# Substitutions in an antibody Fv against a Gfo/Idh/MocA family protein

Target sequence: MRNYQWGIIGTGDIAHQFVSQFKNNQSSISGVAARNFEKTKAFAQEYSIPSAYETVEELLDNPEIDMVYVAVPNNIHHYYITKSLQKGKHVLCGMCQIF

Starting Fv: VH: EVQLVQSGAEVKKPGASVKVSCKASGYTFTDYFMYWVRQAPGQGLEWIGEIAPETGKTNFNEKFKSRATLTVDTSTSTAYLELSSLRSEDTAVYYCARGHAEPYWGQGTLVTVSS VL: DIQMTQSPSSLSASVGDRVTITCKASQNIYRELAWFQQKPGKAPKGLIRSAYRLESGVPSRFSGSGSGTDFTLTISSLQPEDFATYYCQQSYRNTYTFGQGTKVEIK

Computed backbone of the complex, before any changes:
Amino acid sequence: MRNYQWGIIGTGDIAHQFVSQFKNNQSSISGVAARNFEKTKAFAQEYSIPSAYETVEELLDNPEIDMVYVAVPNNIHHYYITKSLQKGKHVLCGMCQIF
Amino acid sequence: EVQLVQSGAEVKKPGASVKVSCKASGYTFTDYFMYWVRQAPGQGLEWIGEIAPETGKTNFNEKFKSRATLTVDTSTSTAYLELSSLRSEDTAVYYCARGHAEPYWGQGTLVTVSS
Amino acid sequence: DIQMTQSPSSLSASVGDRVTITCKASQNIYRELAWFQQKPGKAPKGLIRSAYRLESGVPSRFSGSGSGTDFTLTISSLQPEDFATYYCQQSYRNTYTFGQGTKVEIK
Repeated sequence: MRNYQWGIIGTGDIAHQFVSQFKNNQSSISGVAARNFEKTKAFAQEYSIPSAYETVEELLDNPEIDMVYVAVPNNIHHYYITKSLQKGKHVLCGMCQIF
Repeated sequence: EVQLVQSGAEVKKPGASVKVSCKASGYTFTDYFMYWVRQAPGQGLEWIGEIAPETGKTNFNEKFKSRATLTVDTSTSTAYLELSSLRSEDTAVYYCARGHAEPYWGQGTLVTVSS
Repeated sequence: DIQMTQSPSSLSASVGDRVTITCKASQNIYRELAWFQQKPGKAPKGLIRSAYRLESGVPSRFSGSGSGTDFTLTISSLQPEDFATYYCQQSYRNTYTFGQGTKVEIK
């Protein structure tokens, strides 16, 4: 695979910051998933992301996605990081904090 | 209660345009895409396009992209489909729906195109 | 363009029968498939999204399965109110295509 494909989990401010500043000629953002599908579709439309998924599980089940950016609130970061790793994805977390 | 109420039936001649309205109530209009589908008599369903009411951005079936216009008026919670250069093949019931796969559909608007 | 082909185009069945309707996509759409029911003179009604997720209020006799290109809608025990036309719809990558429909009639 010549070009890494990113999936975005979440559509809040951190997700907007990551996607709007995304500049990488060896990577593309190919999918987004969040809890609210209508907001997910609007986010994908805003940033020309090809796929909006109805669930995070559907995004993670796509074998063409190599990396995920976890852009959800800290209280649920662990859950989505764990799910993404279980599906064989590389994970970057927008605002992971250690307690 | 979610409701989508469409404008009444229309009879048009070939070459004319039609504008169908869809007034939404019972939910936050800008939170959901408005989705447009048509069905010719005795035929299946055909997706026309969708619009994001918050931004006005649209996405169309390529078949309709040159002739269809989708707009919204957020002050009245109303979506509009305009189809131009009408042909007899455009005779159909036109539906609005709140997002794809949603259970909330308008009652349909019959548009008849005949000479 | 993603094409959706349903089989059969129509079928006749009796109350209590197990009914299976298939839908084939022209390319991999993963699980981005919905099923709709339409009764004569009515707007369509969503039944299933994401290939297998029942919409609220849909009876449990309806089920969906499949991923990739081959999908199935099953009605485990057909009821009088289930005589209708059924459509699949793909939603892959912000495009939407319906199958041609399957009419389920009373035998």

The target is a Gfo/Idh/MocA family protein from Tetragenococcus koreensis, possibly a single domain of it. Numbering is sequential along each chain. Binder residues carry the prefix VH or VL, and unprefixed residues belong to the target.

The site comprises a helical face bearing Phe37, Glu38, Lys41, Ala42 and Gln45, a loop and strand containing Pro50 and Ser51, and an acidic stretch with Glu54, Glu58 and Glu64. VH lies against the helix, while VL reaches from Lys41 to the acidic stretch. All structures and effects described are computed predictions and may not reflect real binding.

## VL Tyr30Leu + VL Tyr92Ser

Following VL Tyr30Leu + VL Tyr92Ser, the complex is predicted to be much less stable than with the starting design. VL Tyr30 in CDR-L1 rests against Asn62, and VL Tyr92 in CDR-L3 grazes Ser51. The variant has no reliable placement on the target. Removing two aromatic rings may cost packing surface, but their effects cannot be separated.

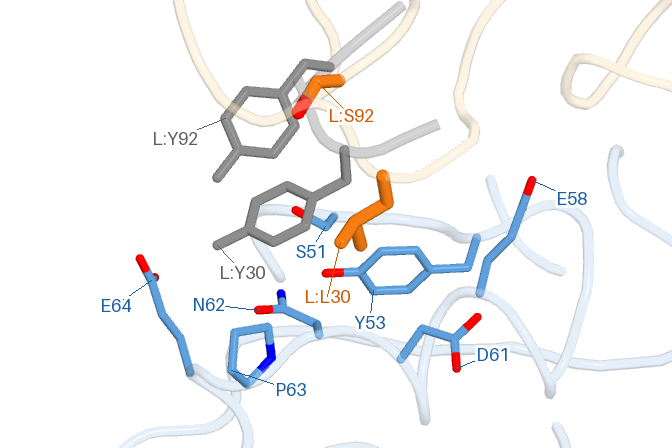
VL Tyr30Leu + VL Tyr92Ser near Ser51 and Asn62, with old side chains in gray, new ones in orange and target residues in blue. The close-ups each come from a single predicted structure, whose polar contacts are dashed; the description keeps to bonds found in a majority of the models.

## VH Phe33Leu + VH Ala52Val

With VH Phe33Leu + VH Ala52Val, predicted binding suffers greatly. VH Phe33 in CDR-H1 covers Lys41, Ala42 and Gln45 and hydrogen-bonds through its backbone to Glu38. VH Ala52 in CDR-H2 just reaches Gln45. The pair changes two shapes facing the same helix, and the resulting complex is too uncertain to show which is responsible.

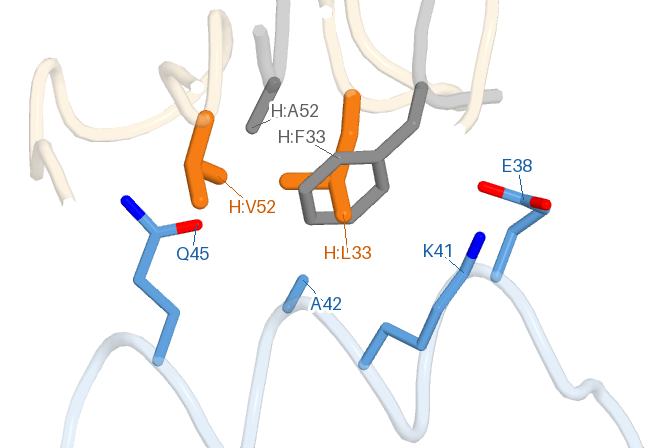
VH Phe33Leu + VH Ala52Val beside Glu38, Lys41, Ala42 and Gln45.

## VH Gly99Asn

As a variant of the starting design, VH Gly99Asn is a far weaker predicted binder. This CDR-H3 glycine has only marginal contact with Glu38, and no dependable binding geometry emerges with asparagine. The loop may need the flexibility of glycine or lack room for a side chain.

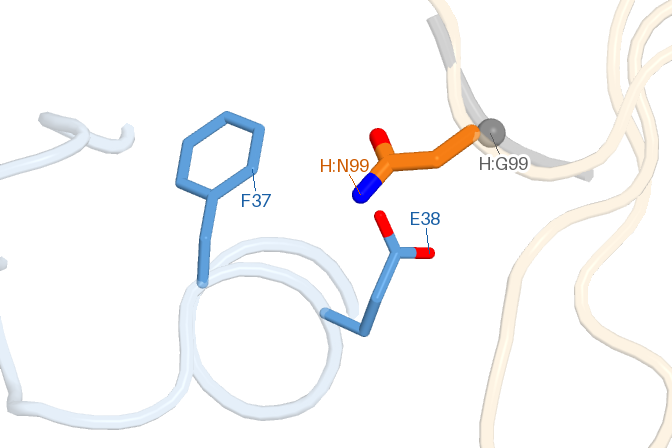
VH Gly99Asn laid onto the earlier design's pose, near Phe37 and Glu38.

## VL Tyr52Phe + VL Tyr96Leu

Following VL Tyr52Phe + VL Tyr96Leu, the modelled complex is much less stable. VL Tyr52 in CDR-L2 has no persistent target contact, whereas VL Tyr96 in CDR-L3 hydrogen-bonds to Lys41. Leucine cannot make that bond, which is a plausible cause, although neither substitution is tested alone and the new contacts are unresolved.

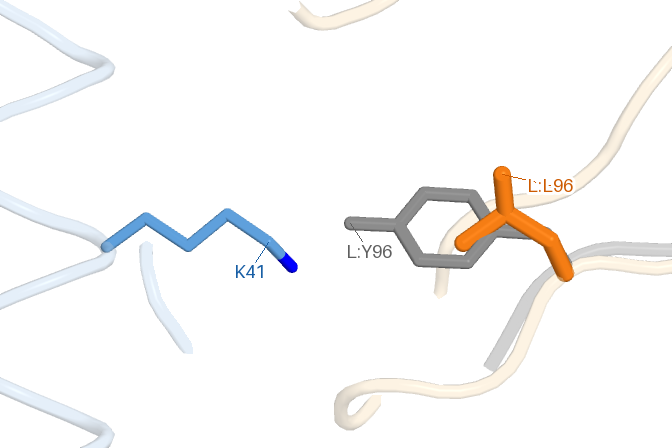
VL Tyr96Leu beside Lys41.

## VH Phe33Tyr

With VH Phe33Tyr, computed binding falls sharply. The substitution adds only a hydroxyl to the ring lying over Lys41, Ala42 and Gln45, yet the Fv no longer docks convincingly. This patch of helix may not accommodate a longer, more polar side chain.

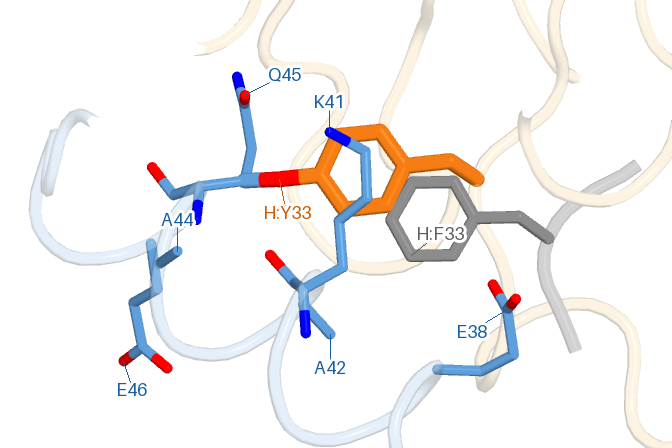
VH Phe33Tyr against Lys41, Ala42, Gln45 and their neighbours.

## VH Tyr32Arg + VH Phe33Val

The variant VH Tyr32Arg + VH Phe33Val is expected to be a much weaker binder than the starting design. VH Tyr32 in CDR-H1 lies against Glu38. Arginine could in principle pair with that acid, but no well-defined complex appears. Losing the tyrosine ring, shortening the side chain over Lys41 and Ala42, or both could account for this.

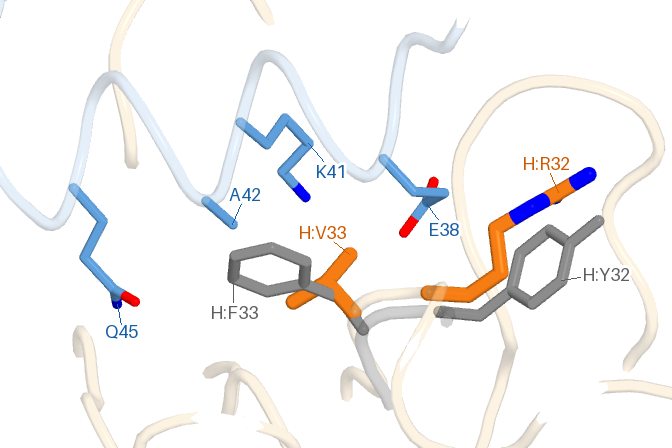
VH Tyr32Arg + VH Phe33Val laid onto the earlier design's pose, with Glu38, Lys41, Ala42 and Gln45.

## VH Tyr32Leu

Following VH Tyr32Leu alone, the predicted complex is far less stable. The position of leucine relative to Glu38 cannot be established. A flat aromatic ring may suit the face of this glutamate better than a branched aliphatic group. The starting design remains the best design so far.

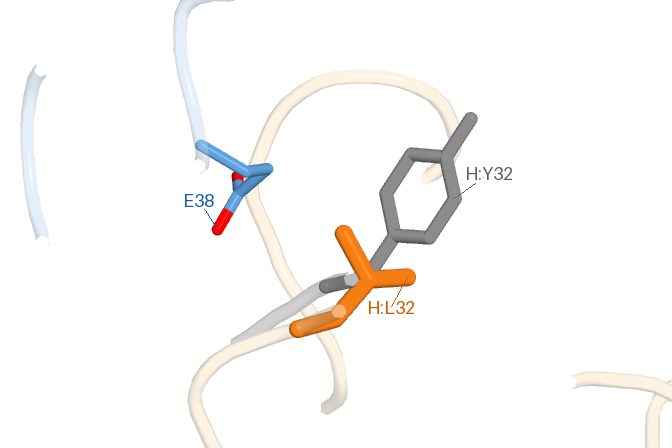
VH Tyr32Leu beside Glu38.

## VH Ala101Val

With VH Ala101Val, predicted binding improves, and the substitution is carried forward. The CDR-H3 alanine has no consistent target contact, and valine only brushes Glu38 and Glu54.

The more telling changes occur elsewhere. The VH His100 backbone gains a hydrogen bond to Glu38, VL Asn94 gains one to Lys41, and VH Glu102 no longer sits close to the like-charged Glu38. The β-branched valine may therefore act indirectly, favoring a loop conformation that fits the helix better.

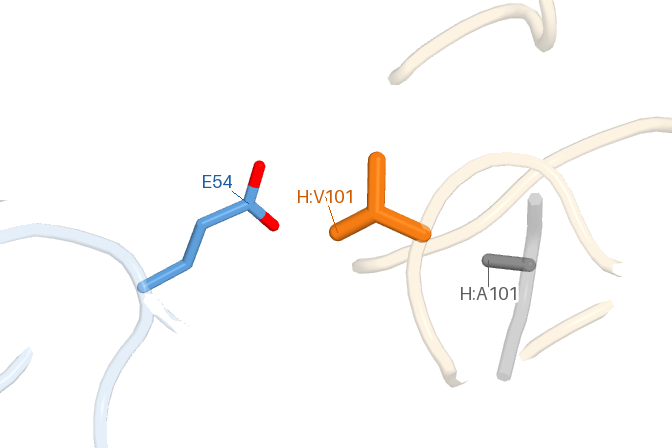
VH Ala101Val near Glu54.

## VH Phe33Leu

As a variant of the best design so far, VH Phe33Leu is a stronger predicted binder and is also kept. Leucine retains the backbone hydrogen bond to Glu38 and the packing against Lys41 and Ala42, but gives up Gln45.

Around it, VH Val101 takes over Phe37 from VH His100, which now lies against Lys41, and VH Lys57 meets Glu46. The salt bridge from VH Glu50 to Lys41 and the contact of VL Tyr30 with Asn62 are lost. The smaller side chain seems to let the Fv settle differently on the helix. The poor result of the earlier pair containing this substitution may reflect VH Ala52Val or the absence of VH Val101.

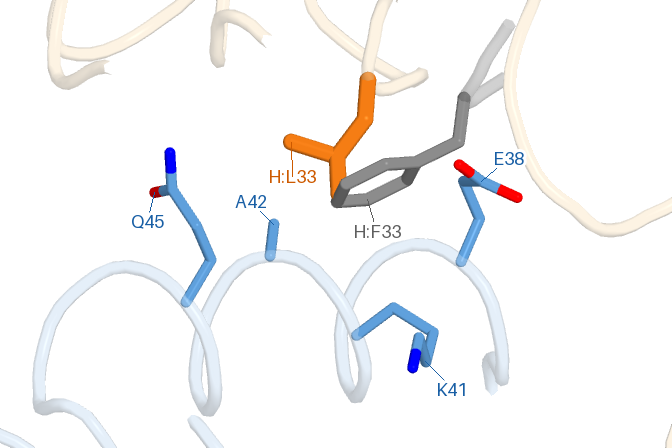
VH Phe33Leu beside Glu38, Lys41, Ala42 and Gln45.

## VL Tyr92Leu

Following VL Tyr92Leu, the computed complex is much less stable. In the best design so far, the tyrosine rests on Pro50, whereas leucine only skims Pro50 and Ser51. VL Glu32 also loses its hydrogen bond and packing with Ser51, and VL Ser50 its packing with Glu54. Aromatic rings stack well on proline, and this one may steady the neighbouring VL contacts.

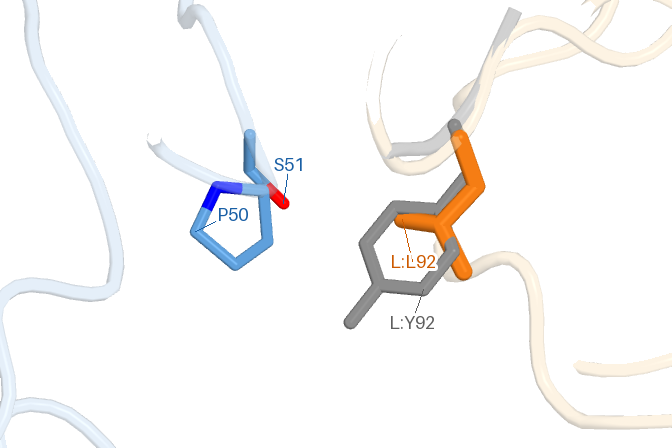
VL Tyr92Leu beside Pro50 and Ser51.

## VL Arg53Ser

With VL Arg53Ser, modelled binding suffers severely. This CDR-L2 arginine lies along Glu54 and forms salt bridges with both Glu54 and Glu58. Serine is short and neutral, and the variant finds no clear orientation, probably because it loses this charge pairing with the acidic stretch.

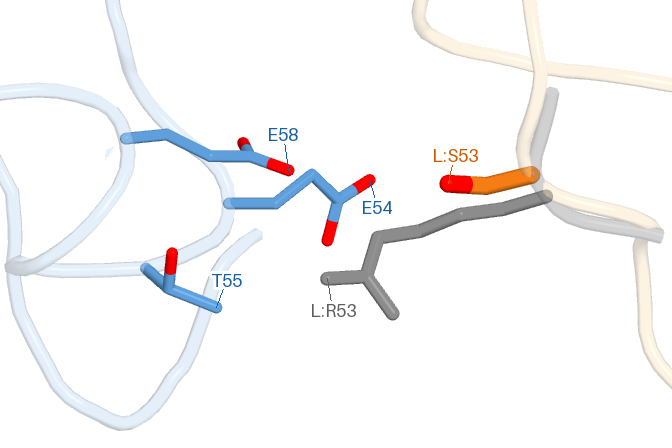
VL Arg53Ser laid onto the earlier design's pose, near Glu54, Thr55 and Glu58.

## VL Glu32Tyr

Relative to the best design so far, VL Glu32Tyr is a far weaker predicted binder. The CDR-L1 glutamate forms a salt bridge with Lys41, and both hydrogen-bonds to and packs against Ser51. The contacts of tyrosine cannot be assigned with confidence, but its large ring may crowd this space.

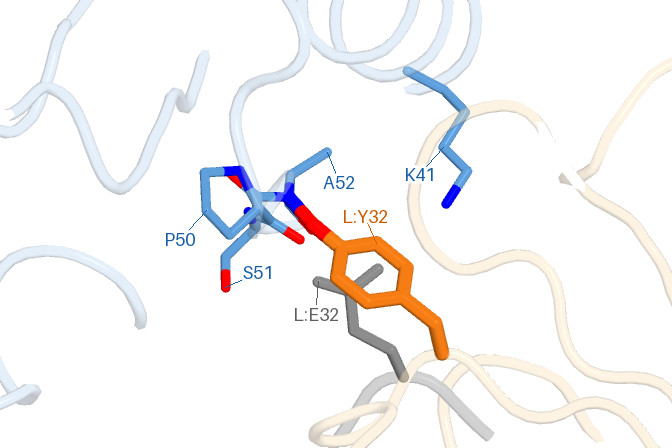
VL Glu32Tyr among Lys41, Pro50, Ser51 and Ala52.

## VH Glu50Arg

Following VH Glu50Arg, the complex is expected to be much less stable. The CDR-H2 glutamate now only grazes Gln45, and arginine makes a hydrogen bond to it. VL Ser91 also gains a bond to Lys41. However, VL Tyr30 loses its hydrogen bond to Glu64, and VL Glu32 loses its hold on Ser51. A long, positive side chain here may shift the Fv, so that local gains come at the expense of CDR-L1.

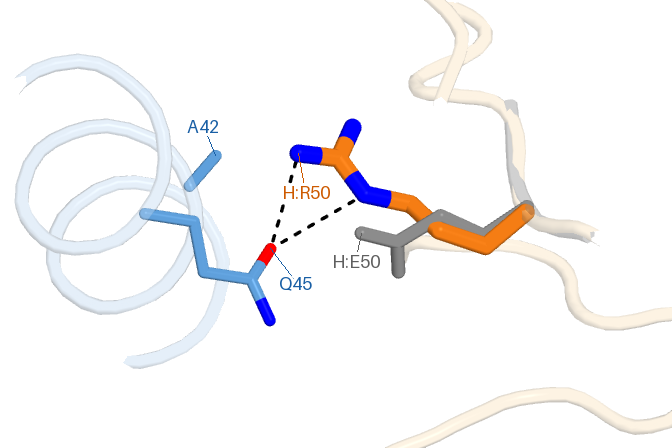
VH Glu50Arg near Ala42 and Gln45, with the old binder laid onto the new pose.

## VH His100Asn

With VH His100Asn, predicted binding drops steeply. This CDR-H3 histidine hydrogen-bonds to Glu38 through both backbone and side chain, and leans on Lys41. Asparagine can also form hydrogen bonds, but gives no trustworthy arrangement, suggesting that the reach and flat surface of the imidazole matter.

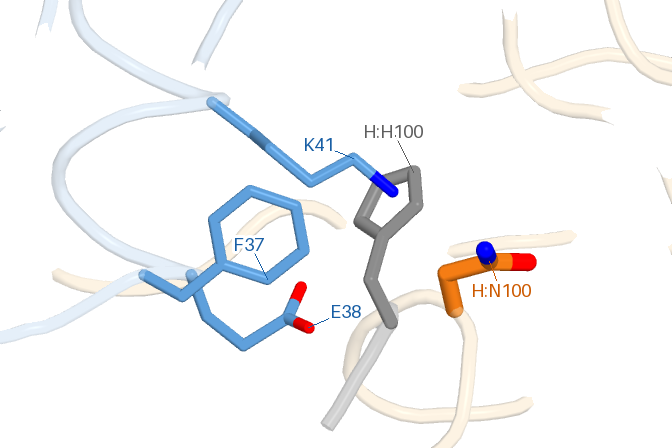
VH His100Asn beside Phe37, Glu38 and Lys41.

## VH Lys57Leu + VL Arg31Asn

As a variant of the best design so far, VH Lys57Leu + VL Arg31Asn is computed to bind much more weakly. In CDR-H2, leucine preserves the lysine's backbone hydrogen bond to Gln45 and its packing with Glu46. In CDR-L1, asparagine replaces a salt bridge to Glu58 with a hydrogen bond.

VL Tyr30 regains Asn62, but VL Ser50 loses its packing with Glu54, and VL Asn94 its bond to the Gln45 backbone. Removing two positive charges opposite an acidic surface may explain the result, although neither substitution is isolated.

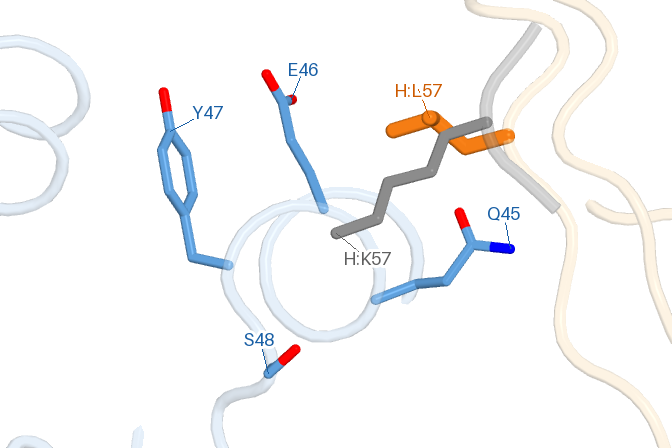
VH Lys57Leu beside Gln45, Glu46, Tyr47 and Ser48.

## VH Glu102Asp + VL Glu32His

Following VH Glu102Asp + VL Glu32His, the predicted complex is more stable, and both substitutions are kept. Neither acid at VH position 102 in CDR-H3 makes lasting contact with the target. VL His32 keeps the hydrogen bond and packing with Ser51 but not the salt bridge to Lys41, and VL Arg31 loses its salt bridge to Glu58.

These contacts do not explain the gain. Removing a negative charge near an acidic target may help, with histidine fitting where the larger tyrosine may not, but credit cannot be assigned to either substitution.

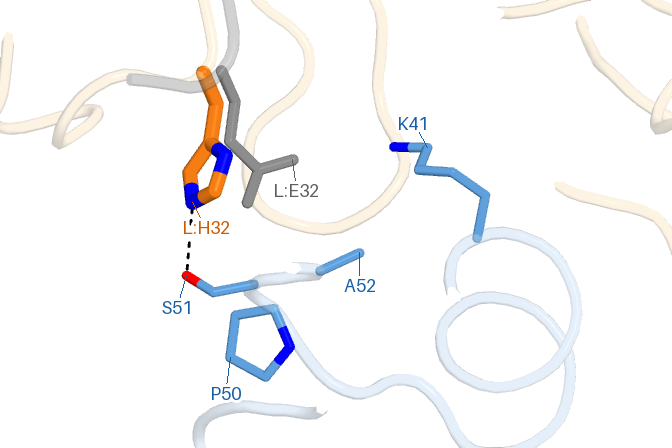
VL Glu32His among Lys41, Pro50, Ser51 and Ala52.

## The final design

The best design overall carries VH Phe33Leu + VH Ala101Val + VH Glu102Asp + VL Glu32His. It is predicted to bind far better than the starting design, with a confidently modelled interface.

Final Fv: VH: EVQLVQSGAEVKKPGASVKVSCKASGYTFTDYLMYWVRQAPGQGLEWIGEIAPETGKTNFNEKFKSRATLTVDTSTSTAYLELSSLRSEDTAVYYCARGHVDPYWGQGTLVTVSS VL: DIQMTQSPSSLSASVGDRVTITCKASQNIYRHLAWFQQKPGKAPKGLIRSAYRLESGVPSRFSGSGSGTDFTLTISSLQPEDFATYYCQQSYRNTYTFGQGTKVEIK

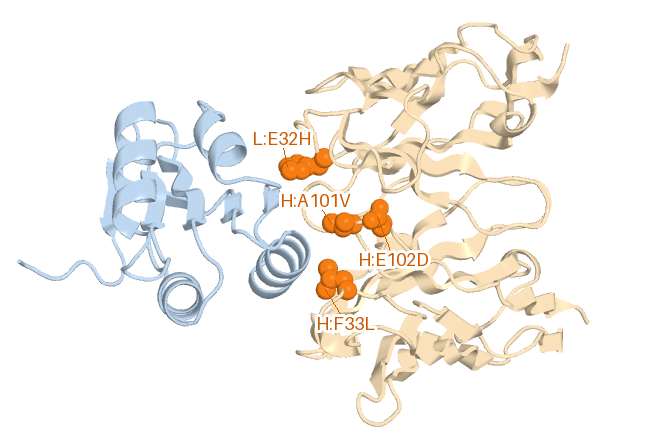
The whole final complex, with the target in pale blue, the binder in pale orange and the side chains that differ from the start as orange spheres.

## What the predictions favor

On the target helix, the predictions favor compact hydrophobic side chains, with VH Val101 against Phe37 and, in that background, VH Leu33 over Lys41 and Ala42. Around Glu38 they favor the rings of VH Tyr32 and VH His100, backbone hydrogen bonds from CDR-H3, and glycine at VH position 99. VH Lys57 covers Gln45 and Glu46.

At the centre of the site, they favor aromatic VL Tyr92 on Pro50 and a medium-sized hydrogen-bonding residue at VL position 32 for Ser51. VL Arg93 and VL Asn94 add bonds to the target backbone. The acidic stretch is best met with positive charge, most clearly VL Arg53 between Glu54 and Glu58. VL Arg49 and VL Ser50 also engage Glu54, and VL Tyr30 engages Glu64.

The predictions disfavor tyrosine at VH position 33 or VL position 32, arginine at VH position 50, leucine in place of VH Tyr32 or VL Tyr92, and removal of basic residues facing the target's acids. They do not reward every salt bridge, and the fit of both chains together appears to matter more than any single added contact.